User: A loop phenylalanine stands out at this site on a bacterial MmcQ/YjbR family DNA-binding protein. How does the minibinder sit against it?

Target: MHFDDLRAYLQSKAGTFEDFPFGPEPLVAKVRGKMFALVSFRKSPLRISLKCDPNYAIVLRETYPAIQAGYHLNKRHWNTVTLDGSIPEEEVLKMIDQSYKLVVKSLPKAQQQNLESSQ

Starting binder: GKLTQADMYEMMSIVAEIEDLDPSKLSKKQMRKRIKRYSKMAKKIKAFLKDHGAKKHPVLREVLNKLIAAVKALKKAL

Co-folded model of the target and the binder:
């Protein structure tokens, strides 16, 4: 998966905003001010940090060698995925979707409804 | 003030932690530890913005505002 394709997929999520709050990388994708993806892109392979249910995060790390506990993030709630080709692209997209949904679910109910009505 | 790469990684870790902040899930000891950690980072960001112009760094101003709000919420919960 190329960086441009990954970036386009992140931006396709309703209410997504991207910026660089912590330097030239990672690229940070946010929904309503909360982070759901952090992309390290200046070296190959790409790495993406995603929020995950803590129990499922352990399962993913045990299943995929390319998945490790969140890099400089809460290791209970975040995984870092190395996009080295060992994980199918559709599984990476599912993990992005799950991260986005978790973050949206954590928003105040009014903000969740605002995201739905803006589609 | 100066912000190092280690400070950027610490900021990243803190922001992720603040976005899940629920003081009712923390002991008073945990709350005090977070207040100290977040206040130390806020001081570094304030010093940087003073030296380099806050208007030139809107993203760092947002991070600082999150830190201040988190410290305020934790102090209120104590």
């Amino acid at each position: 998966m190329h960086f441009d394709d990954l970036r386009a997929y992140l931006q396709s999520k309703a209410g997504t905003f991207e910026d660089f709050p912590f330097g030239p990388e990672p690229l940070v994708a946010k929904v309503r001010g909360k982070m759901f993806a952090l992309v390290s892109f200046r070296k190959s392979p790409l790495r993406i940090s995603l929020k995950c249910d803590p129990n499922y995060a352990i399962v993913l790390r045990e299943t995929y060698p390319a998945i490790q506990a969140g890099y400089h993030l809460n290791k209970r709630h975040w995984n870092t995925v190395t996009l080295d080709g060992s994980i199918p692209e559709e599984e990476v997209l599912k993990m992005i979707d799950q991260s986005y949904k978790l973050v949206v679910k954590s928003l105040p109910k009014a903000q969740q409804q605002n995201l739905e009505s803006s589609q | 003030g100066k912000l190092t790469q280690a400070d950027m990684y610490e900021m990243m870790s803190i922001v992720a932690e603040i976005e899940d902040l629920d003081p009712s899930k923390l002991s008073k000891k945990q709350m005090r530890k977070r207040i100290k950690r977040y206040s130390k980072m806020a001081k570094k960001i304030k010093a940087f913005l003073k030296d380099h112009g806050a208007k030139k760094h809107p993203v760092l101003r947002e991070v600082l505002n999150k830190l201040i709000a988190a410290v305020k919420a934790l102090k209120k919960a104590l």

Reply: The binder's first helix surrounds that residue, Phe22, with Met8, Met11, Met12 and Val15, while its third helix lies near the target's Pro21 and Gly33. All structures and binding outcomes here are computed predictions, not laboratory measurements.

User: Each trial is compared with the best design so far, the parent sequence. What does Glu19→Arg + Asp20→Pro + Lys66→Gly do?

Reply: Computed binding goes down sharply, with no reliable pose. In the parent sequence, Glu19 hydrogen-bonds with the target's Lys34 and Met35, Asp20 forms a salt bridge with target Lys51, and Lys66 bonds to the target's Gly33 backbone. Charge reversal, or helix disruption by proline and glycine, could be responsible.

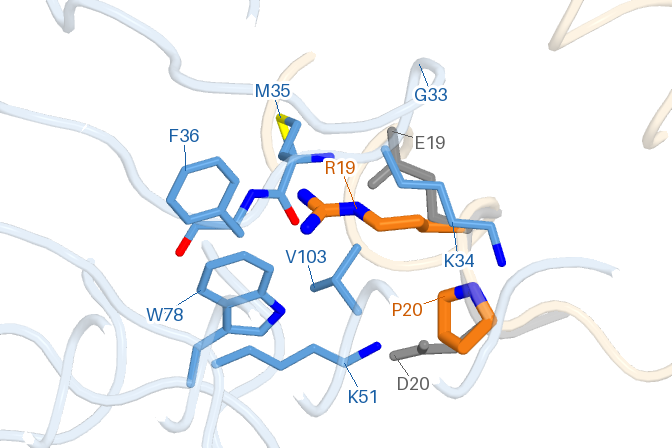
Glu19→Arg + Asp20→Pro overlaid on the parent's pose near target Lys34, Met35 and Lys51, with old side chains gray, new ones orange and target residues blue. The close-ups each come from a single predicted structure, whose polar contacts are dashed; the description keeps to bonds found in a majority of the models.

User: And Val15→Leu?

Reply: It scores far below the parent sequence. Val15 rests against the target's Phe22 and Met35, and the variant cannot be placed confidently. Leucine may be too long for that space.

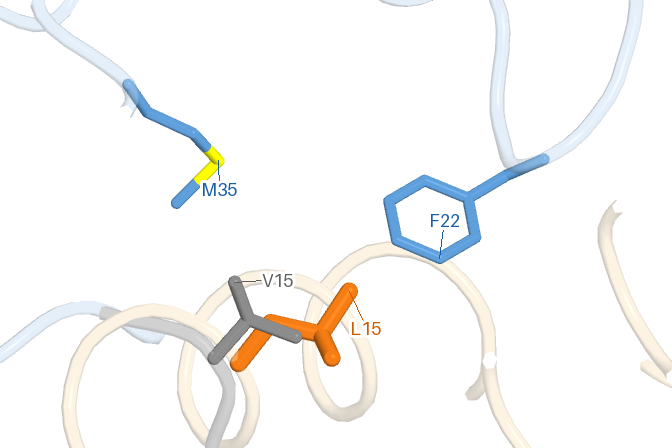
Val15→Leu beside target Phe22 and Met35.

User: What about Glu19→Ile + Val59→Ala + Glu62→Tyr?

Reply: It underperforms badly in silico, and its placement is uncertain. Isoleucine cannot make Glu19's side-chain hydrogen bond. On the third helix, Val59 originally touches target Pro21 and Glu62 lies near target Asp19. This trial cannot apportion the loss.

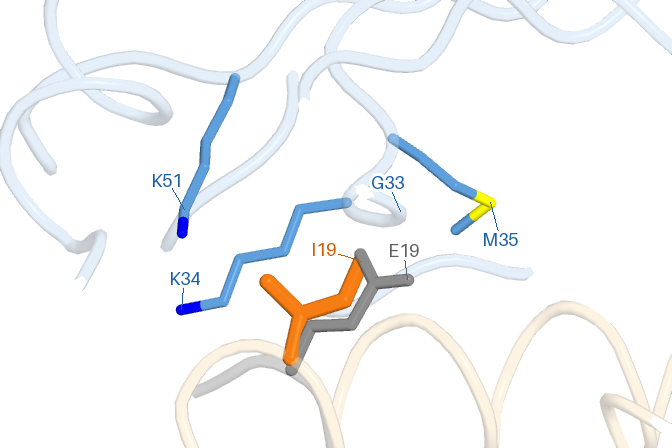
Glu19→Ile overlaid on the parent's pose near target Lys34 and Met35.

User: How does Tyr9→Leu fare?

Reply: It is predicted to bind much more weakly, without a dependable pose. Tyr9, on the first helix, lies against the target's Tyr71 and His72, whose rings probably suit a flat aromatic partner better than a branched one.

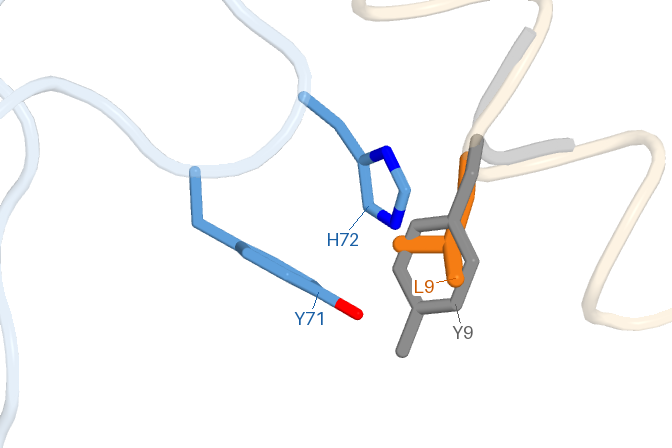
Tyr9→Leu beside target Tyr71 and His72.

User: And Tyr9→Trp?

Reply: The modelled interface deteriorates severely, again leaving no clear pose. Aromatic character is apparently insufficient, so tyrosine's size or hydroxyl may matter.

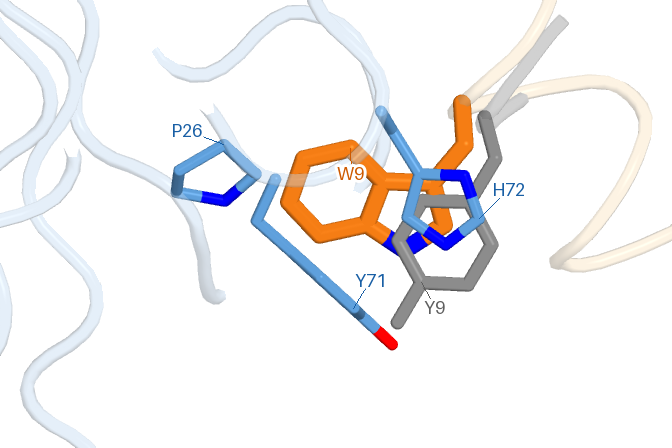
Tyr9→Trp with target Pro26, Tyr71 and His72.

User: What happens with Met12→Ala?

Reply: Computed binding drops steeply. Met12 reaches among the target's Phe22, Pro26, Leu38, His72 and Leu73. Alanine presumably leaves this largely hydrophobic pocket empty, although no trustworthy complex emerges to show it.

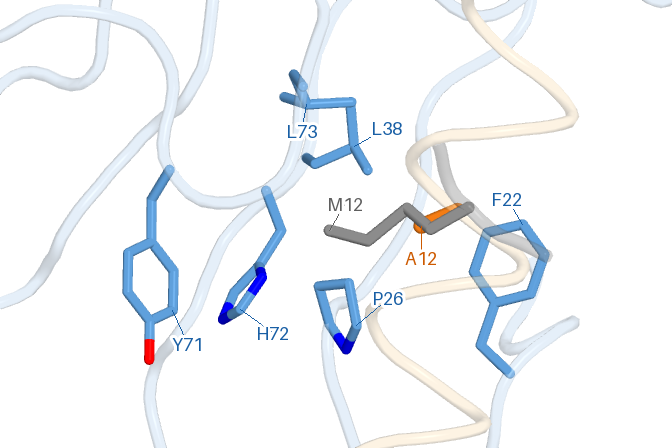
Met12→Ala among target Phe22, Pro26, Leu38, His72 and Leu73.

User: What about Val15→Tyr?

Reply: It falls far below the parent sequence in silico. Tyrosine still touches the target's Phe22 and Met35 and adds a hydrogen bond to Lys30, but binder Lys66 loses its bond to target Gly33. The bulky ring may push neighboring contacts apart.

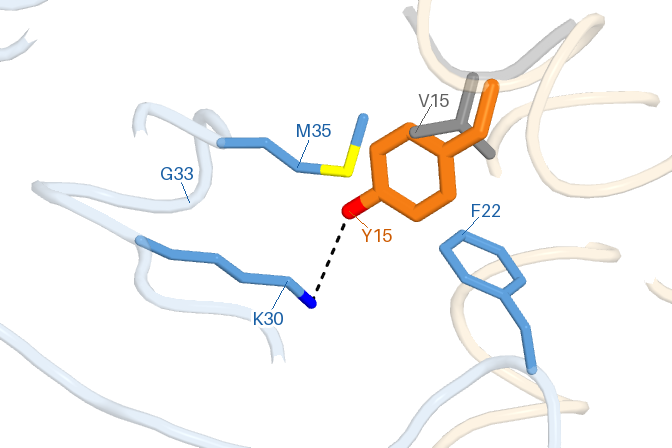
Val15→Tyr with target Phe22, Lys30, Gly33 and Met35.

User: And Val15→Glu?

Reply: Predicted binding is far weaker, and the pose is unresolved. Placing a longer, charged side chain against the target's nonpolar Phe22 and Met35 is probably costly.

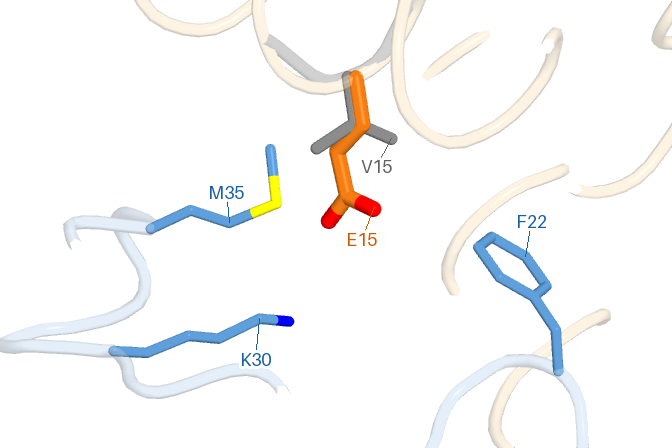
Val15→Glu near target Phe22, Lys30 and Met35.

User: What does Ala16→Gln do?

Reply: It underperforms heavily in silico, with no credible docking. Ala16, on the first helix, only grazes the target's Met35, Leu73 and Trp78, but there may be too little room there for glutamine.

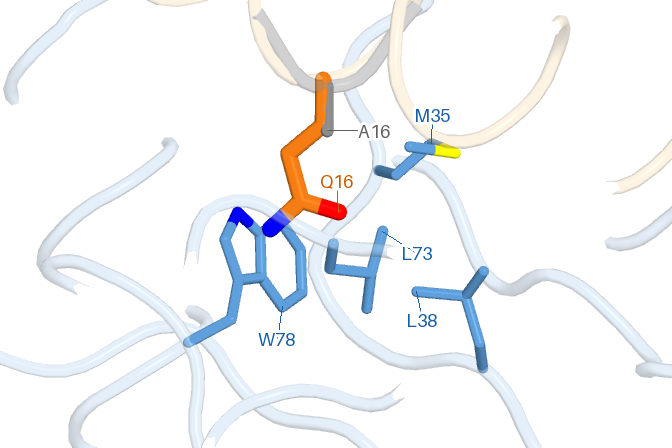
Ala16→Gln overlaid on the parent's pose near target Met35, Leu38, Leu73 and Trp78.

User: How about Ser13→Glu + Gln30→Glu + Arg34→Lys?

Reply: This trial scores far below the parent sequence and yields no settled pose. Ser13 brushes target His72, while binder Gln30 and Arg34, on the second helix, make no lasting target contact. Proximity makes position 13 a suspect, but it is not tested alone.

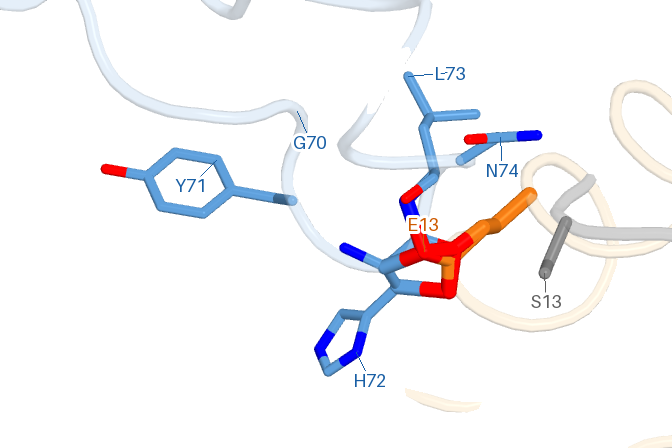
Ser13→Glu beside target Tyr71, His72 and Leu73.

User: And Met8→Asn?

Reply: The modelled interface improves, and this becomes the parent sequence. Methionine simply leans on target Phe22, whereas asparagine keeps that contact and hydrogen-bonds to its backbone. Satisfying a polar group in the loop plausibly explains the gain.

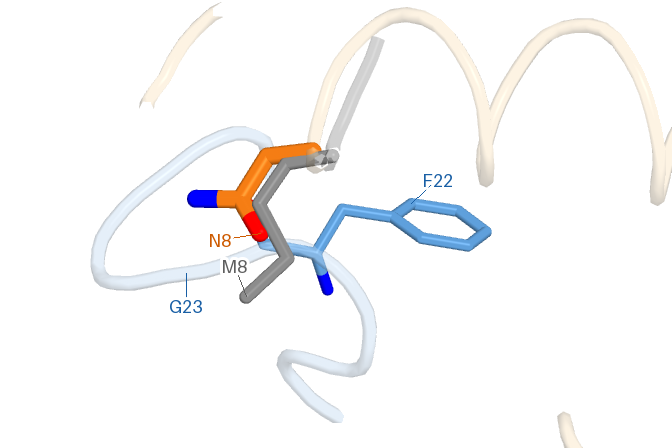
Met8→Asn beside target Phe22 and Gly23.

User: What does Val59→Ala do alone?

Reply: Computed binding goes up, so it is carried forward. Like valine in the current parent sequence, alanine touches the target's Asp19 and Pro21. Binder Ser13 gains a backbone-to-backbone hydrogen bond with target His72, and binder Glu62 a salt bridge with target Lys30. The smaller side chain may let the helices settle closer, a benefit unseen in the earlier triple mutation.

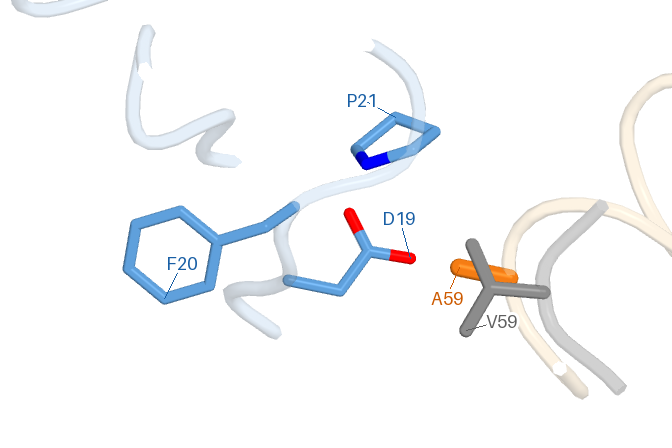
Val59→Ala near target Asp19, Phe20 and Pro21.

User: And Glu19→Ile alone?

Reply: It is predicted to bind far more weakly, with no reliable placement. Glutamate lies against target Lys34 and accepts a hydrogen bond from the Met35 backbone. Isoleucine offers neither charge nor an acceptor, which may also explain that triple mutation's loss.

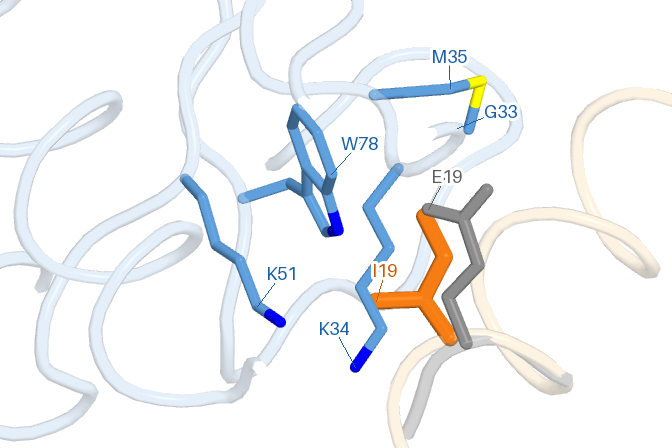
Glu19→Ile overlaid on the parent's pose beside target Gly33, Lys34 and Met35.

User: What about Asn8→Leu?

Reply: It underperforms in silico. Leucine still touches target Phe22 but gives up the backbone hydrogen bond, and binder Ala59 loses contact with target Asp19. With the methionine result, this suggests the polar bond matters more than hydrophobic bulk.

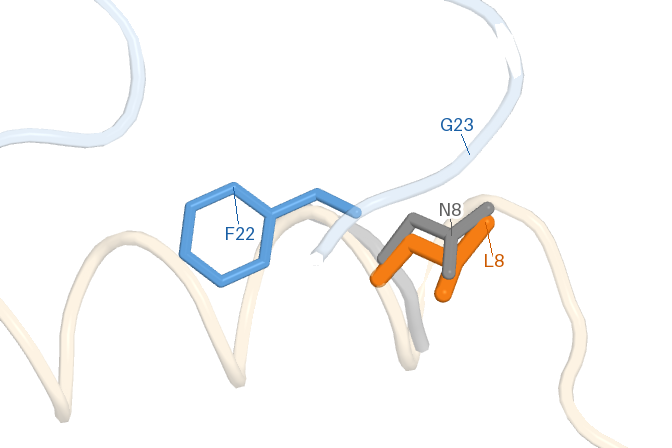
Asn8→Leu beside target Phe22 and Gly23.

User: How does Met11→Val fare?

Reply: The modelled interface deteriorates. Contact with target Phe22 persists, but binder Ser13 loses its bond to target His72. Valine, shorter and less suited to helices, may cover the ring less well.

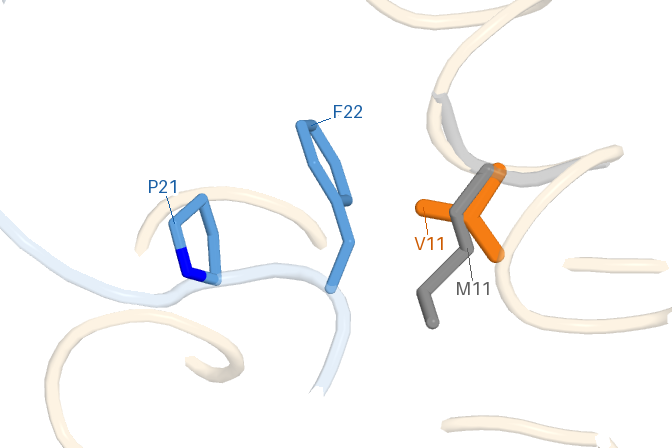
Met11→Val near target Pro21 and Phe22.

User: And Met12→Val?

Reply: Computed binding goes down a long way. Valine retains the target's Phe22 and Leu73 but no longer reaches Pro26, Leu38 or His72. As with alanine, the pocket seems to need more length.

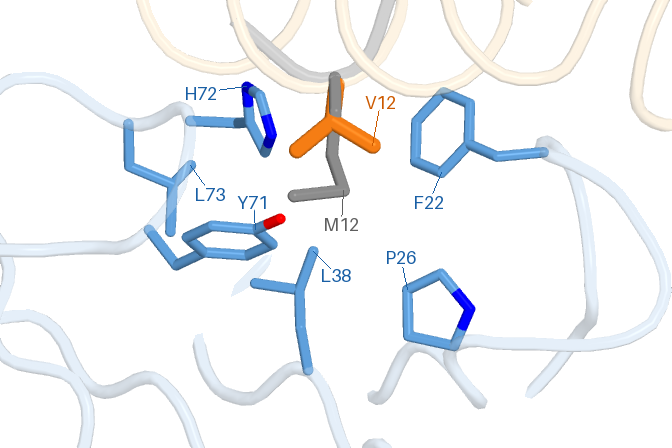
Met12→Val among target Phe22, Pro26, Leu38, His72 and Leu73.

User: What happens with Glu19→Asp + Ile45→Val + Glu62→Asp?

Reply: It outperforms the parent sequence in silico, and all three are kept. Binder Asp19 preserves glutamate's contacts and adds a backbone hydrogen bond with target Lys34. Val45, on the second helix, has no steady target partner. Binder Asp62 stays near the target's own Asp19 and loses the salt bridge to Lys30. Binder Ser13 also loses its bond, while Lys66 no longer sits near the like-charged target Lys30. These mixed changes do not clearly explain the gain, and no single mutation earns the credit.

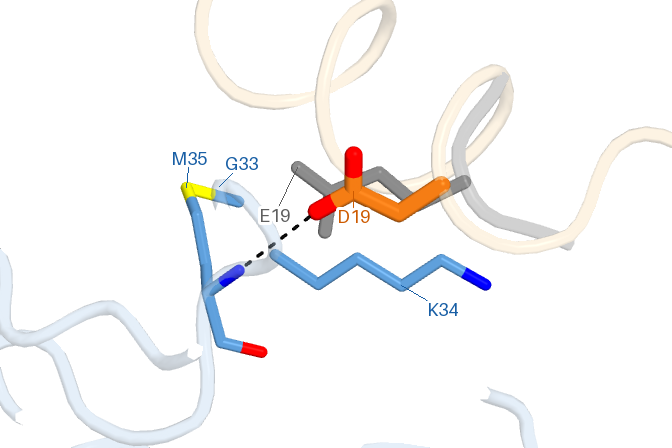
Glu19→Asp beside target Gly33, Lys34 and Met35.

User: And the binder's Asp19→His?

Reply: It scores far below the parent sequence. Histidine keeps the hydrogen bonds with the target's Lys34 and Met35 and adds packing against Met35, so those contacts do not explain the loss. Removing negative charge beside Lys34 may matter, as may binder Lys66 returning toward target Lys30.

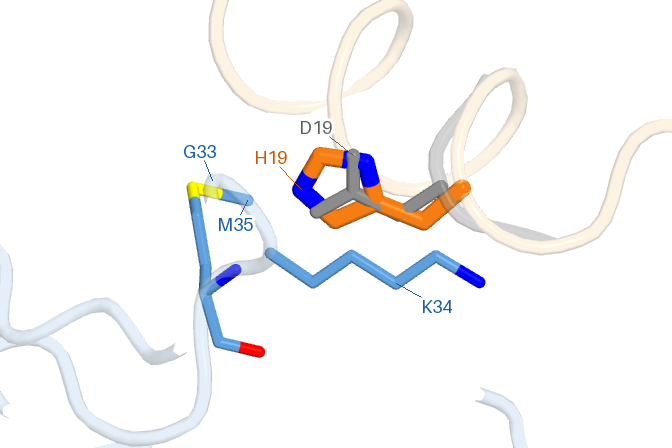
Asp19→His beside target Gly33, Lys34 and Met35.

User: Which design ranks highest overall?

Reply: The one carrying Met8→Asn + Glu19→Asp + Ile45→Val + Val59→Ala + Glu62→Asp. It is predicted to bind much more tightly than the start, with a confidently modelled interface.

Its sequence: GKLTQADNYEMMSIVAEIDDLDPSKLSKKQMRKRIKRYSKMAKKVKAFLKDHGAKKHPALRDVLNKLIAAVKALKKAL

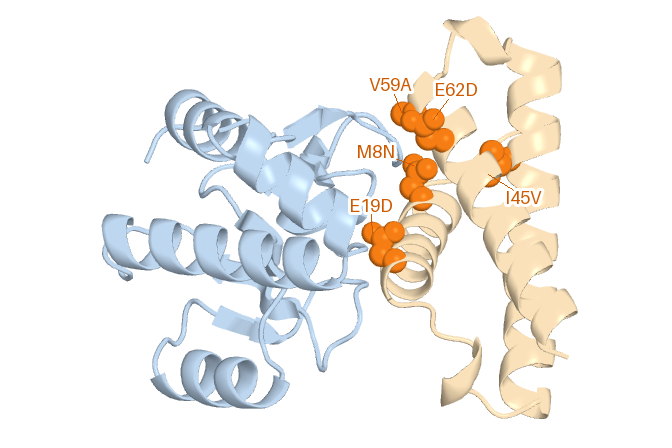
The whole final complex, with the target pale blue, the binder pale orange and side chains that differ from the start as orange spheres.

User: What does this target want from a binder?

Reply: The predictions favor a first helix fitted closely around target Phe22: asparagine at 8 to bond with the loop backbone, long flexible methionines at 11 and 12, compact valine at 15 and alanine at 16. They favor tyrosine at 9 against the target's Tyr71 and His72, an acidic residue at 19 beside target Lys34, and alanine over valine at 59. Binder Asp20 and Lys66 supply polar contacts, though neither is tested alone.

They disfavor shortening 11 or 12, enlarging 15 or 16, putting leucine or tryptophan at 9, making 8 hydrophobic, and removing the negative charge at 19.